Substitutions in a nanobody designed against acylphosphatase

The target is an acylphosphatase from Verrucomicrobiota: MWVGGVEDWREKGQNCGMVAKRISYRGKVQGVGFRYSVRQIAEGFTISGHATNQPDGTVEVFLQGDREEVEGMEKEIGVSHLAGFIREANGKEVESVPGLKGFQIQ

The starting nanobody, numbered sequentially rather than by an antibody scheme, is: QVQLQESGGGLVQAGGSLRLSCTTSGFSISGYPSSWFRQAPGEEREFVGRISWNGSFTRYADSVKGRFTISRDNAKNTFYLQMNSLKTEDTAVYYCAADRLLSGEEYWGQGTQVTVSS

The predicted pose of the binder on its target:
């Protein structure tokens, strides 16, 4: 019998300060399943946020969570199969969004 | 049918090493992160560590950092837990899980006993 799931323990075991990072990806990043793949990667991290197509052809990825998780996910995106689509990535630590849950494609 | 099975548990003296394997069937692990948990008698289940789906990210509970290493071999549909410098407090049933944290999809093994004697 399981008492608490992986997600339940994840929430209890993560007591570091929340950080947020906005990363702009430029390249062949729209129309190639980029946002979908980023969300799939998020399945392995304690992260909330979103991946959004921008009018200028970039994808904005917002990651919010414990610093180790946010930095780990940013690294994983860059060493994943998505790396071949990315010509430029510009990240900036930004203000966190209280109450944000889940990871949305926008 | 999806199934996970841990193996490699047993009795080991303190200071020793043990390698656990978690072999999956009925699905490919290449799309799944993996976690290891443990539970000692009378205790709540405790997180041990997590590895991302491509293996580039690992995270460990403070109690095992520097002693335990999680790895994966997607071609063999297998996750591993290498346990070094074992202590009597590491005695527990160890469980592997393949889980997707946003979707809530999770699969658990049946557990393997690790007993560390002094």
């Amino acid at each position: 019998m399981w008492v608490g799931g992986v997600e339940d323990w994840r929430e209890k075991g993560q007591n570091c300060g929340m950080v947020a990072k906005r990363i702009s990806y430029r390249g062949k990043v729209q129309g190639v399943g980029f946002r979908y793949s980023v969300r799939q990667i998020a399945e392995g991290f304690t992260i909330s946020g979103h991946a959004t197509n921008q009018p200028d052809g970039t994808v904005e990825v917002f990651l919010q969570g414990d610093r180790e998780e946010v930095e780990g996910m940013e690294k994983e995106i860059g060493v994943s199969h998505l790396a071949g689509f990315i010509r430029e990535a510009n990240g900036k630590e930004v203000e966190s969004v209280p109450g944000l849950k889940g990871f949305q494609i926008q | 049918q999806v199934q996970l099975q841990e193996s490699g548990g047993g009795l080991v003296q303190a200071g020793g090493s043990l390698r656990l394997s978690c072999t999956t069937s009925g699905f490919s692990i290449s799309g799944y992160p993996s976690s290891w948990f443990r539970q000692a008698p009378g205790e709540e289940r405790e997180f041990v560590g997590r590895i991302s789906w491509n293996g580039s990210f690992t995270r460990y509970a403070d109690s095992v950092k520097g002693r335990f290493t999680i790895s994966r071999d997607n071609a063999k549909n297998t996750f591993y837990l290498q346990m070094n410098s074992l202590k009597t407090e590491d005695t527990a049933v160890y469980y592997c899980a393949a889980d997707r944290l946003l979707s809530g999809e999770e699969y658990w093994g049946q557990g393997t006993q690790v007993t560390v004697s002094s």

All structures and outcomes below are computed predictions, plausible but not confirmed by measurement.

Step 1 changes the binder at two sites, N54R in CDR2 and S103R in CDR3, and is computed to be unfavorable. Originally, Asn54 rests against target Glu76, and the backbone of Ser103 hydrogen-bonds to target Glu43. Arginine might seem to suit these acidic neighbors, but the variant cannot be placed reliably on the target, and neither change can be blamed alone. The starting design remains the reference, meaning the best design so far, on which each step is built and against which it is judged.

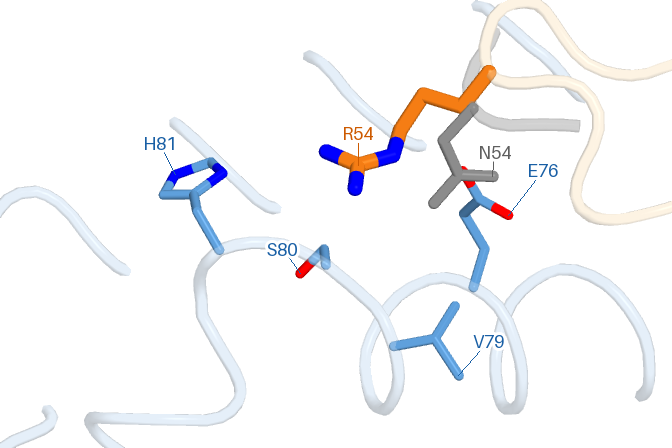
N54R beside target Glu76, Val79, Ser80 and His81, with the old side chain in gray, the new one in orange and target residues in blue. These views use one predicted model apiece and draw its polar contacts as dashes; only those that persist from model to model count as bonds in the text.

Step 2 makes R59D in CDR2, and predicted affinity decreases sharply. In the reference, Arg59 forms salt bridges with target Asp66, Glu68 and Glu69. Aspartate brings a negative charge to this acidic cluster, which probably turns attraction into repulsion.

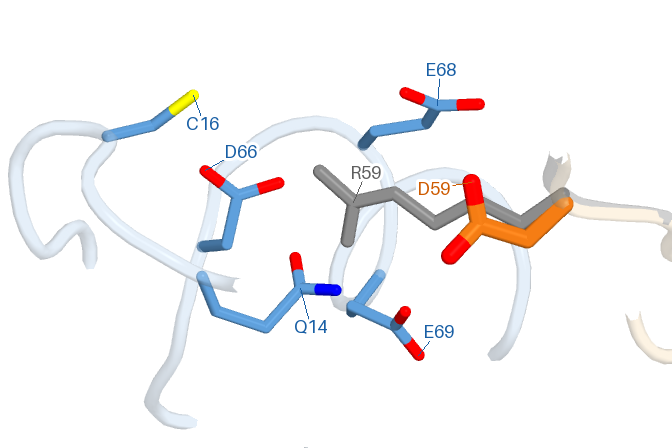
R59D laid onto the reference pose, near target Asp66, Glu68 and Glu69.

Step 3, S103Y in CDR3, is predicted to be very damaging. Ser103 bonds to target Glu43 through its backbone, which tyrosine could in principle also do. However, such a bond depends on the exact path of the loop, and a different side chain may disturb that path.

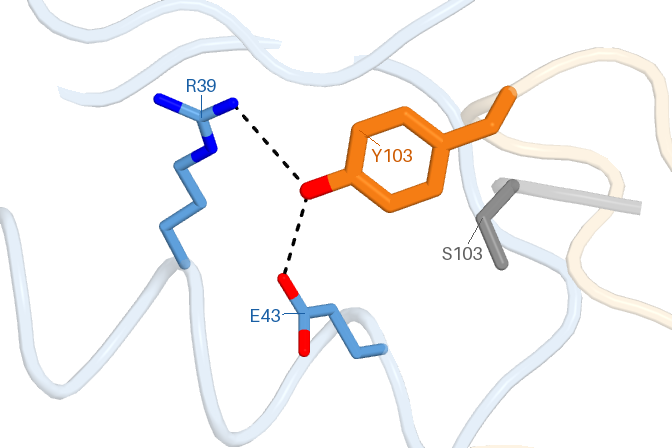
S103Y with target Arg39 and Glu43.

Step 4 combines S56N and F57Y in CDR2 and is computed to be strongly unfavorable. Binder Ser56 hydrogen-bonds to target Glu76, while binder Phe57 lies against target Phe45, Glu68, Glu69 and Gly72. Both changes look conservative, but each adds bulk where the fit may already be close. Their separate effects are unknown.

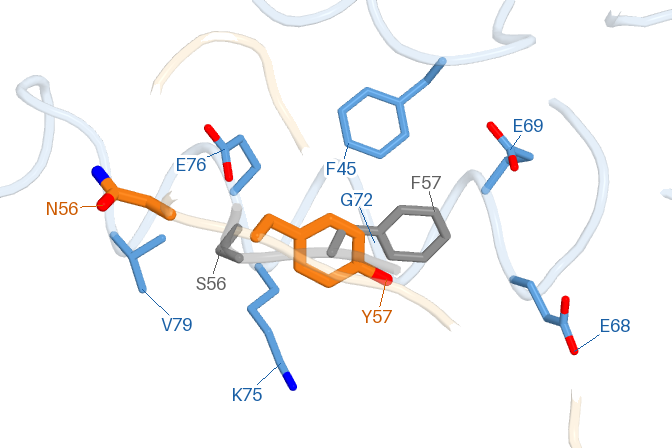
S56N and F57Y among target Phe45, Glu68, Glu69, Gly72 and Glu76.

In step 5, R50Y and F57I, both in CDR2, greatly decrease predicted affinity. Arg50 normally makes a salt bridge with target Glu69 and a hydrogen bond to the backbone of target Gly44. Tyrosine cannot supply that charge, and branched isoleucine cannot copy the flat face of binder Phe57. Either loss could account for the result.

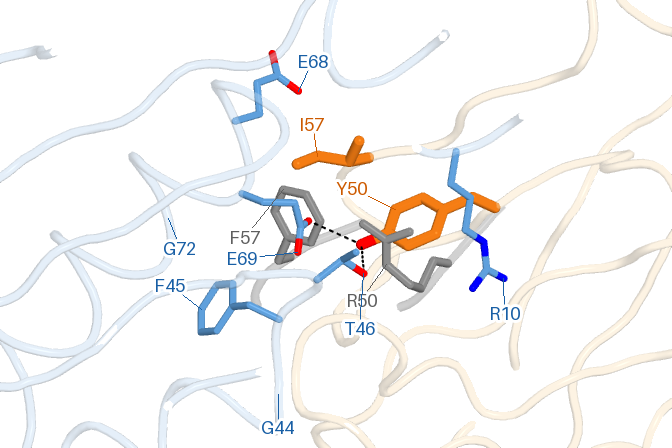
R50Y and F57I near target Gly44, Phe45, Glu68, Glu69 and Gly72.

Step 6 tries R59N, which is predicted to be severely damaging. Asparagine is neutral, so it should not repel target Asp66, Glu68 and Glu69, but it cannot form salt bridges with them either. Read with step 2, this suggests that the position needs the positive charge or reach of arginine, and that polarity alone is not enough.

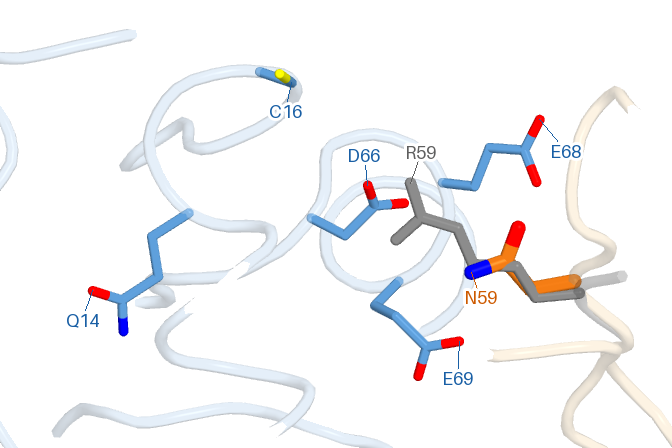
R59N with target Asp66, Glu68 and Glu69.

Step 7 pairs R100D with L102M in CDR3, and the result is computed to be highly unfavorable. Binder Arg100 leans on target Glu43. Binder Leu102 fits against target Arg39, Ala42, Glu43, Gly102 and Phe103, and its backbone bonds to that same glutamate. Aspartate may be repelled here, and flexible methionine may fill the leucine site less well, but the pairing hides which matters more.

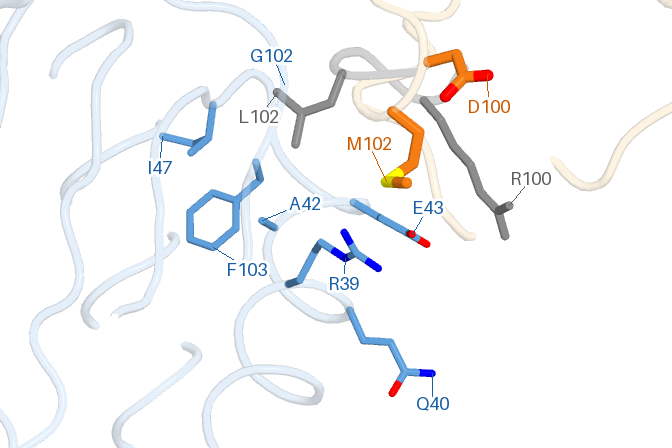
R100D and L102M beside target Arg39, Ala42, Glu43, Gly102 and Phe103.

With L102Y in step 8, predicted affinity decreases steeply. This time the binder's Leu102 changes alone. It sits between the target helix carrying Arg39 to Glu43 and the target's Gly102 and Phe103, a space that probably suits a compact aliphatic group better than a long ring with a polar tip.

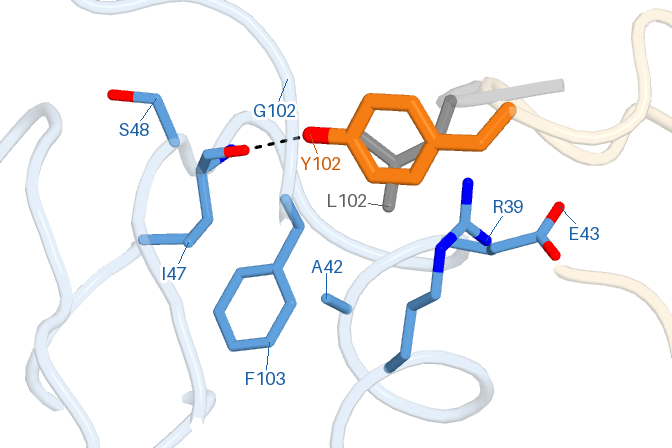
L102Y among target Arg39, Ala42, Glu43, Gly102 and Phe103.

Step 9, T58A in CDR2, is computed to be unfavorable. Thr58 only grazes target Glu68, so direct contacts do not explain the outcome. One possibility is that threonine, which favors an extended backbone, helps to position its binder neighbors Phe57 and Arg59.

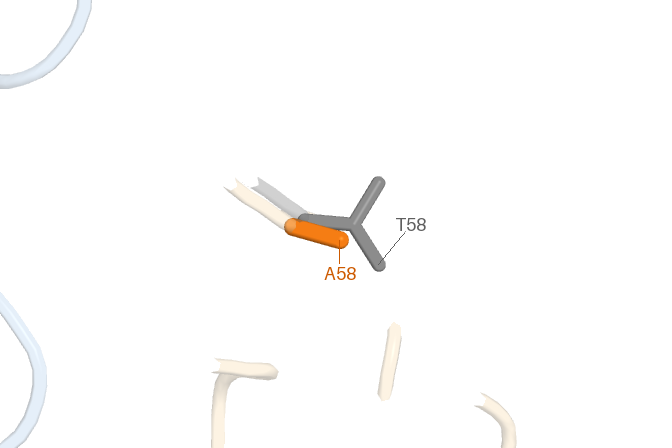
T58A, with no target residue close enough to be drawn.

Step 10 brings together N54R and F57N and is predicted to be very damaging. The first change alters the residue lying against target Glu76, and the second replaces the ring against target Phe45 and Gly72 with a small polar amide. Lost nonpolar packing is a reasonable suspect, although a contribution from binder Arg54 cannot be excluded.

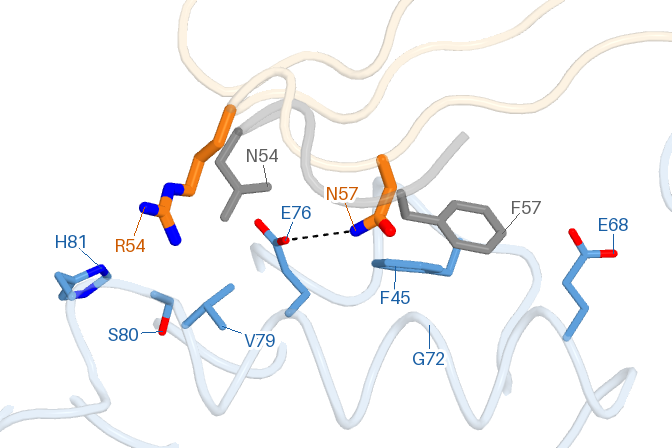
N54R and F57N with target Phe45, Gly72, Glu76 and Ser80.

Step 11 introduces R100H in CDR3, and predicted affinity decreases greatly. Arg100 lies along target Glu43 without a modelled salt bridge, yet it appears hard to replace. Histidine is shorter and mostly neutral, so it may give up both that packing and a general attraction to the acidic surface.

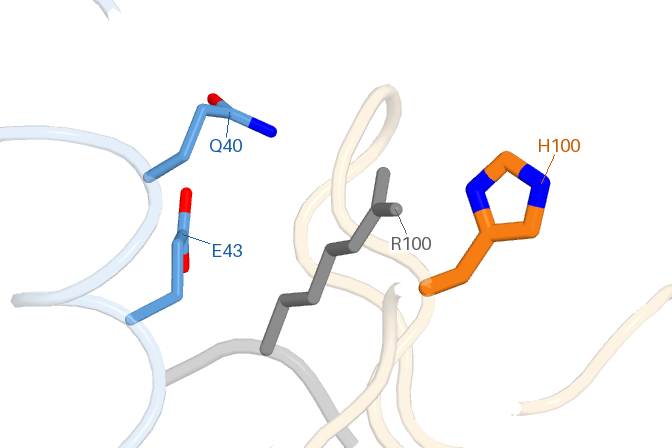
R100H laid onto the reference pose, beside target Gln40 and Glu43.

Step 12, S103N, is computed to be strongly unfavorable. Like tyrosine, asparagine may upset the backbone bond from this position to target Glu43. Size alone is a doubtful explanation, because the variant carrying the larger arginine in step 1 suffers less, albeit with a second change present. Serine remains the preferred residue among those tried.

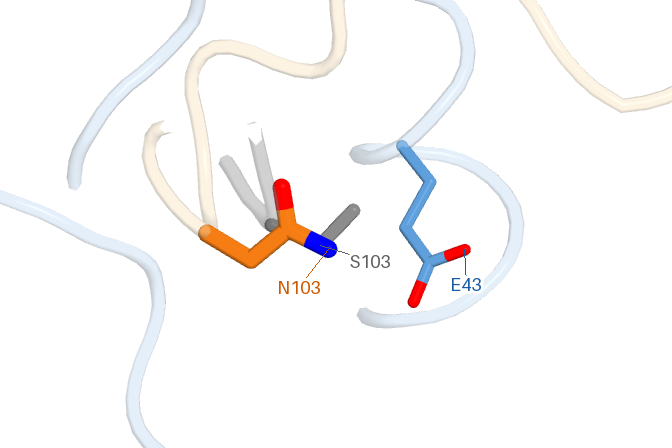
S103N next to target Glu43.

In step 13, F57M is predicted to be highly damaging. This isolates binder Phe57, previously changed only in pairs. Methionine is also hydrophobic, so the result suggests that the surface around target Phe45 and Gly72 selects for shape as well. Glycine has no side chain, and the flat patch it leaves on a helix can seat an aromatic ring.

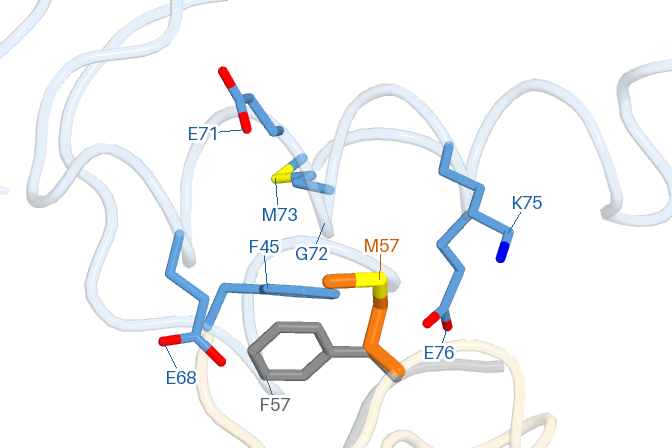
F57M laid onto the reference pose, near target Phe45, Glu68 and Gly72.

Step 14 makes S35R in CDR1, and predicted affinity increases. Ser35 hardly reaches target Val6, whereas the longer arginine packs against it. Elsewhere, binder Pro33 gains contact with target Glu43, binder Ser103 adds a hydrogen bond to it, and the backbone of binder Leu102 bonds to target Arg39. In exchange, binder Leu101 loses its backbone-to-backbone bond with target Glu43, and binder Leu102 leaves target Phe103. The benefit may come from better filling, from these loop adjustments, or from added positive charge near an acidic target. The S35R variant becomes the reference.

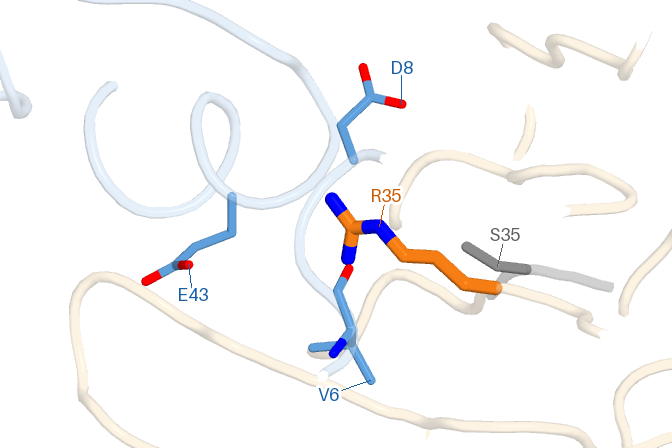
S35R with target Val6, Asp8 and Glu43.

Step 15 adds D99V in CDR3, which is computed to be very unfavorable. Asp99 touches target Val6, and valine would seem a natural partner for that nonpolar residue. The old contact therefore does not explain the loss, and the variant yields no dependable bound structure to inspect. The reference is unchanged.

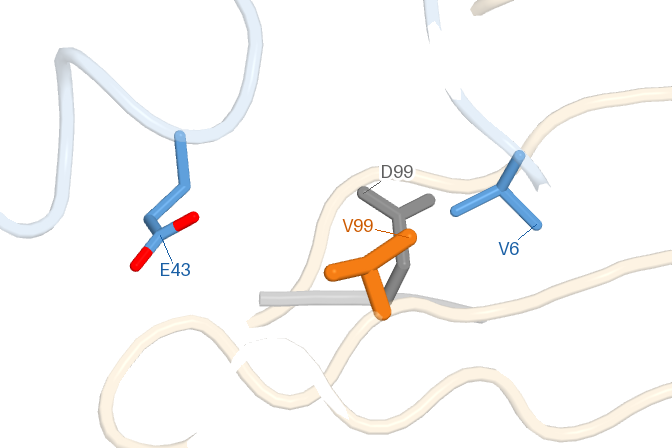
D99V laid onto the reference pose, near target Val6 and Glu43.

Step 16 combines N54L with D99V and is predicted to be advantageous. Leu54 keeps the packing against target Glu76, extends it to target Ser80, and bonds to the glutamate through its backbone. Val99 no longer rests on target Val6 and only brushes target Glu43. The backbones of binder Trp53 and Ser56 also gain bonds to target Glu76, while Trp53 loses its earlier hydrogen bond there and its contact with target His81. Binder Leu102 regains target Phe103 and gives up its bond to target Arg39.

Since D99V alone is very unfavorable, the comparison points to N54L as the helpful change, perhaps because it lets CDR2 settle around target Glu76. Whether Val99 helps or is merely tolerated alongside it is unknown, as N54L is not tested alone. Both changes join S35R in the reference.

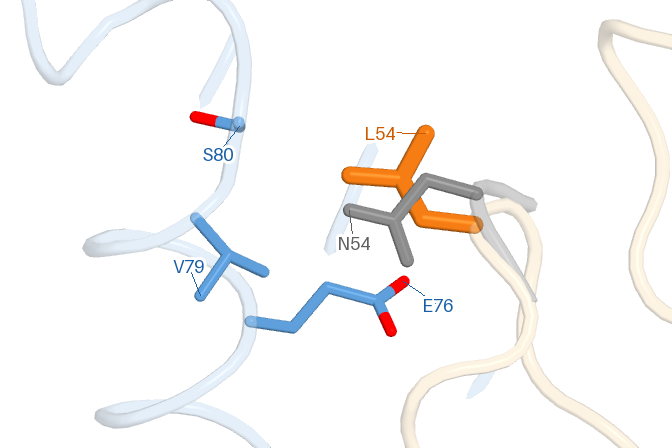
N54L beside target Glu76, Val79 and Ser80.

With S56N and R59H in step 17, predicted affinity decreases sharply. Binder Ser56 now holds target Glu76 through both side chain and backbone, and binder Arg59 still bridges to target Asp66, Glu68 and Glu69. Histidine probably cannot sustain those salt bridges, in line with steps 2 and 6, though asparagine at position 56 may also contribute. Neither change is kept.

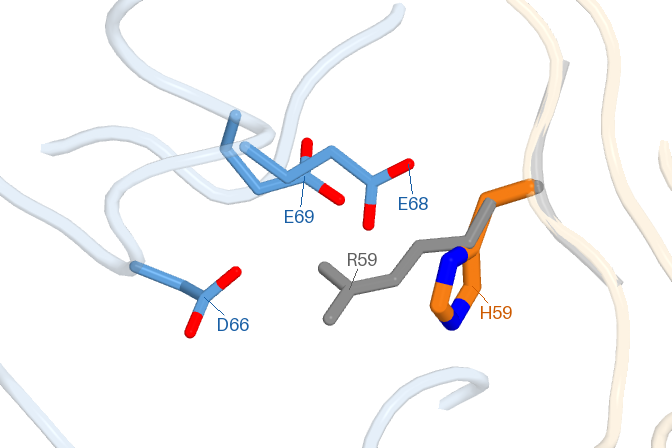
R59H laid onto the reference pose, with target Asp66, Glu68 and Glu69.

Step 18, W53M in CDR2, is computed to be favorable. Like the tryptophan it replaces, methionine lies against target Gln40 and Ile41 and bonds to target Glu76 through its backbone. The contacts thus offer no clear reason for the gain, although a slimmer, flexible side chain may fit the helix more easily. The change is kept.

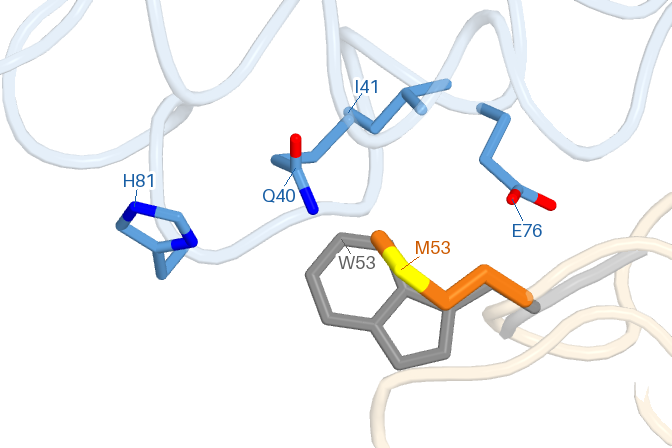
W53M among target Gln40, Ile41, Glu76 and His81.

The best design of the series carries S35R, W53M, N54L and D99V. Its interface is modelled with confidence, and its predicted affinity is far higher than that of the starting design. Its sequence is: QVQLQESGGGLVQAGGSLRLSCTTSGFSISGYPSRWFRQAPGEEREFVGRISMLGSFTRYADSVKGRFTISRDNAKNTFYLQMNSLKTEDTAVYYCAAVRLLSGEEYWGQGTQVTVSS

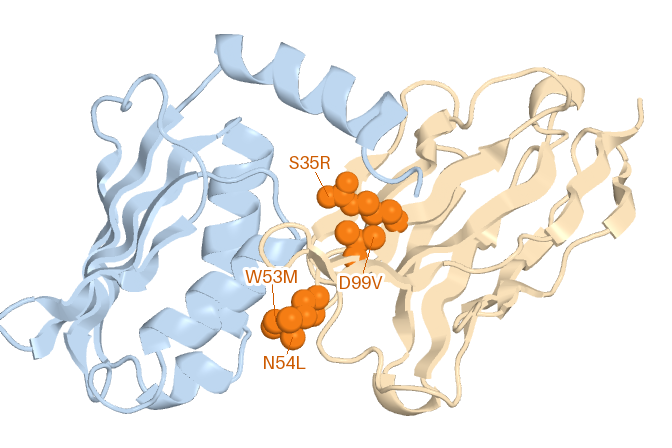
The whole final complex, with the target in pale blue, the binder in pale orange and the side chains that differ from the start as orange spheres.

Overall, the predictions favor a binder that meets this target's acidic residues with positive charge and well-placed hydrogen bonds. In CDR2, this means Arg59 facing target Asp66, Glu68 and Glu69, and probably Arg50 reaching target Glu69 and Gly44. Binder Ser52 and Ser56, together with the backbone at positions 53, 54 and 56, surround target Glu76. The preferred nonpolar side chains are methionine at 53, leucine at 54 (tested only with Val99), and phenylalanine at 57 against target Phe45 and Gly72.

In CDR3, the predictions favor Arg100 beside target Glu43, with the backbones of binder Leu101, Leu102 and Ser103 bonded to that glutamate and the Leu102 side chain seated between the target's helix and its Phe103. In CDR1, Pro33 covers target Glu43 and Gly44, and arginine is preferred to serine at 35, although it is not among the main contacts of the final model. Binder Phe37, Arg45, Tyr95, Glu106 and Trp108 meet target Trp2 or Val3, but no step tests their importance.

The predictions argue against removing the positive charge at binder positions 59 or 100, exchanging Phe57 for a flexible chain, putting tyrosine at 102, replacing Ser103, or trimming Thr58 to alanine. They also favor judging each change in context, since Val99 is strongly disfavored with Asn54 yet belongs to the best design with Leu54.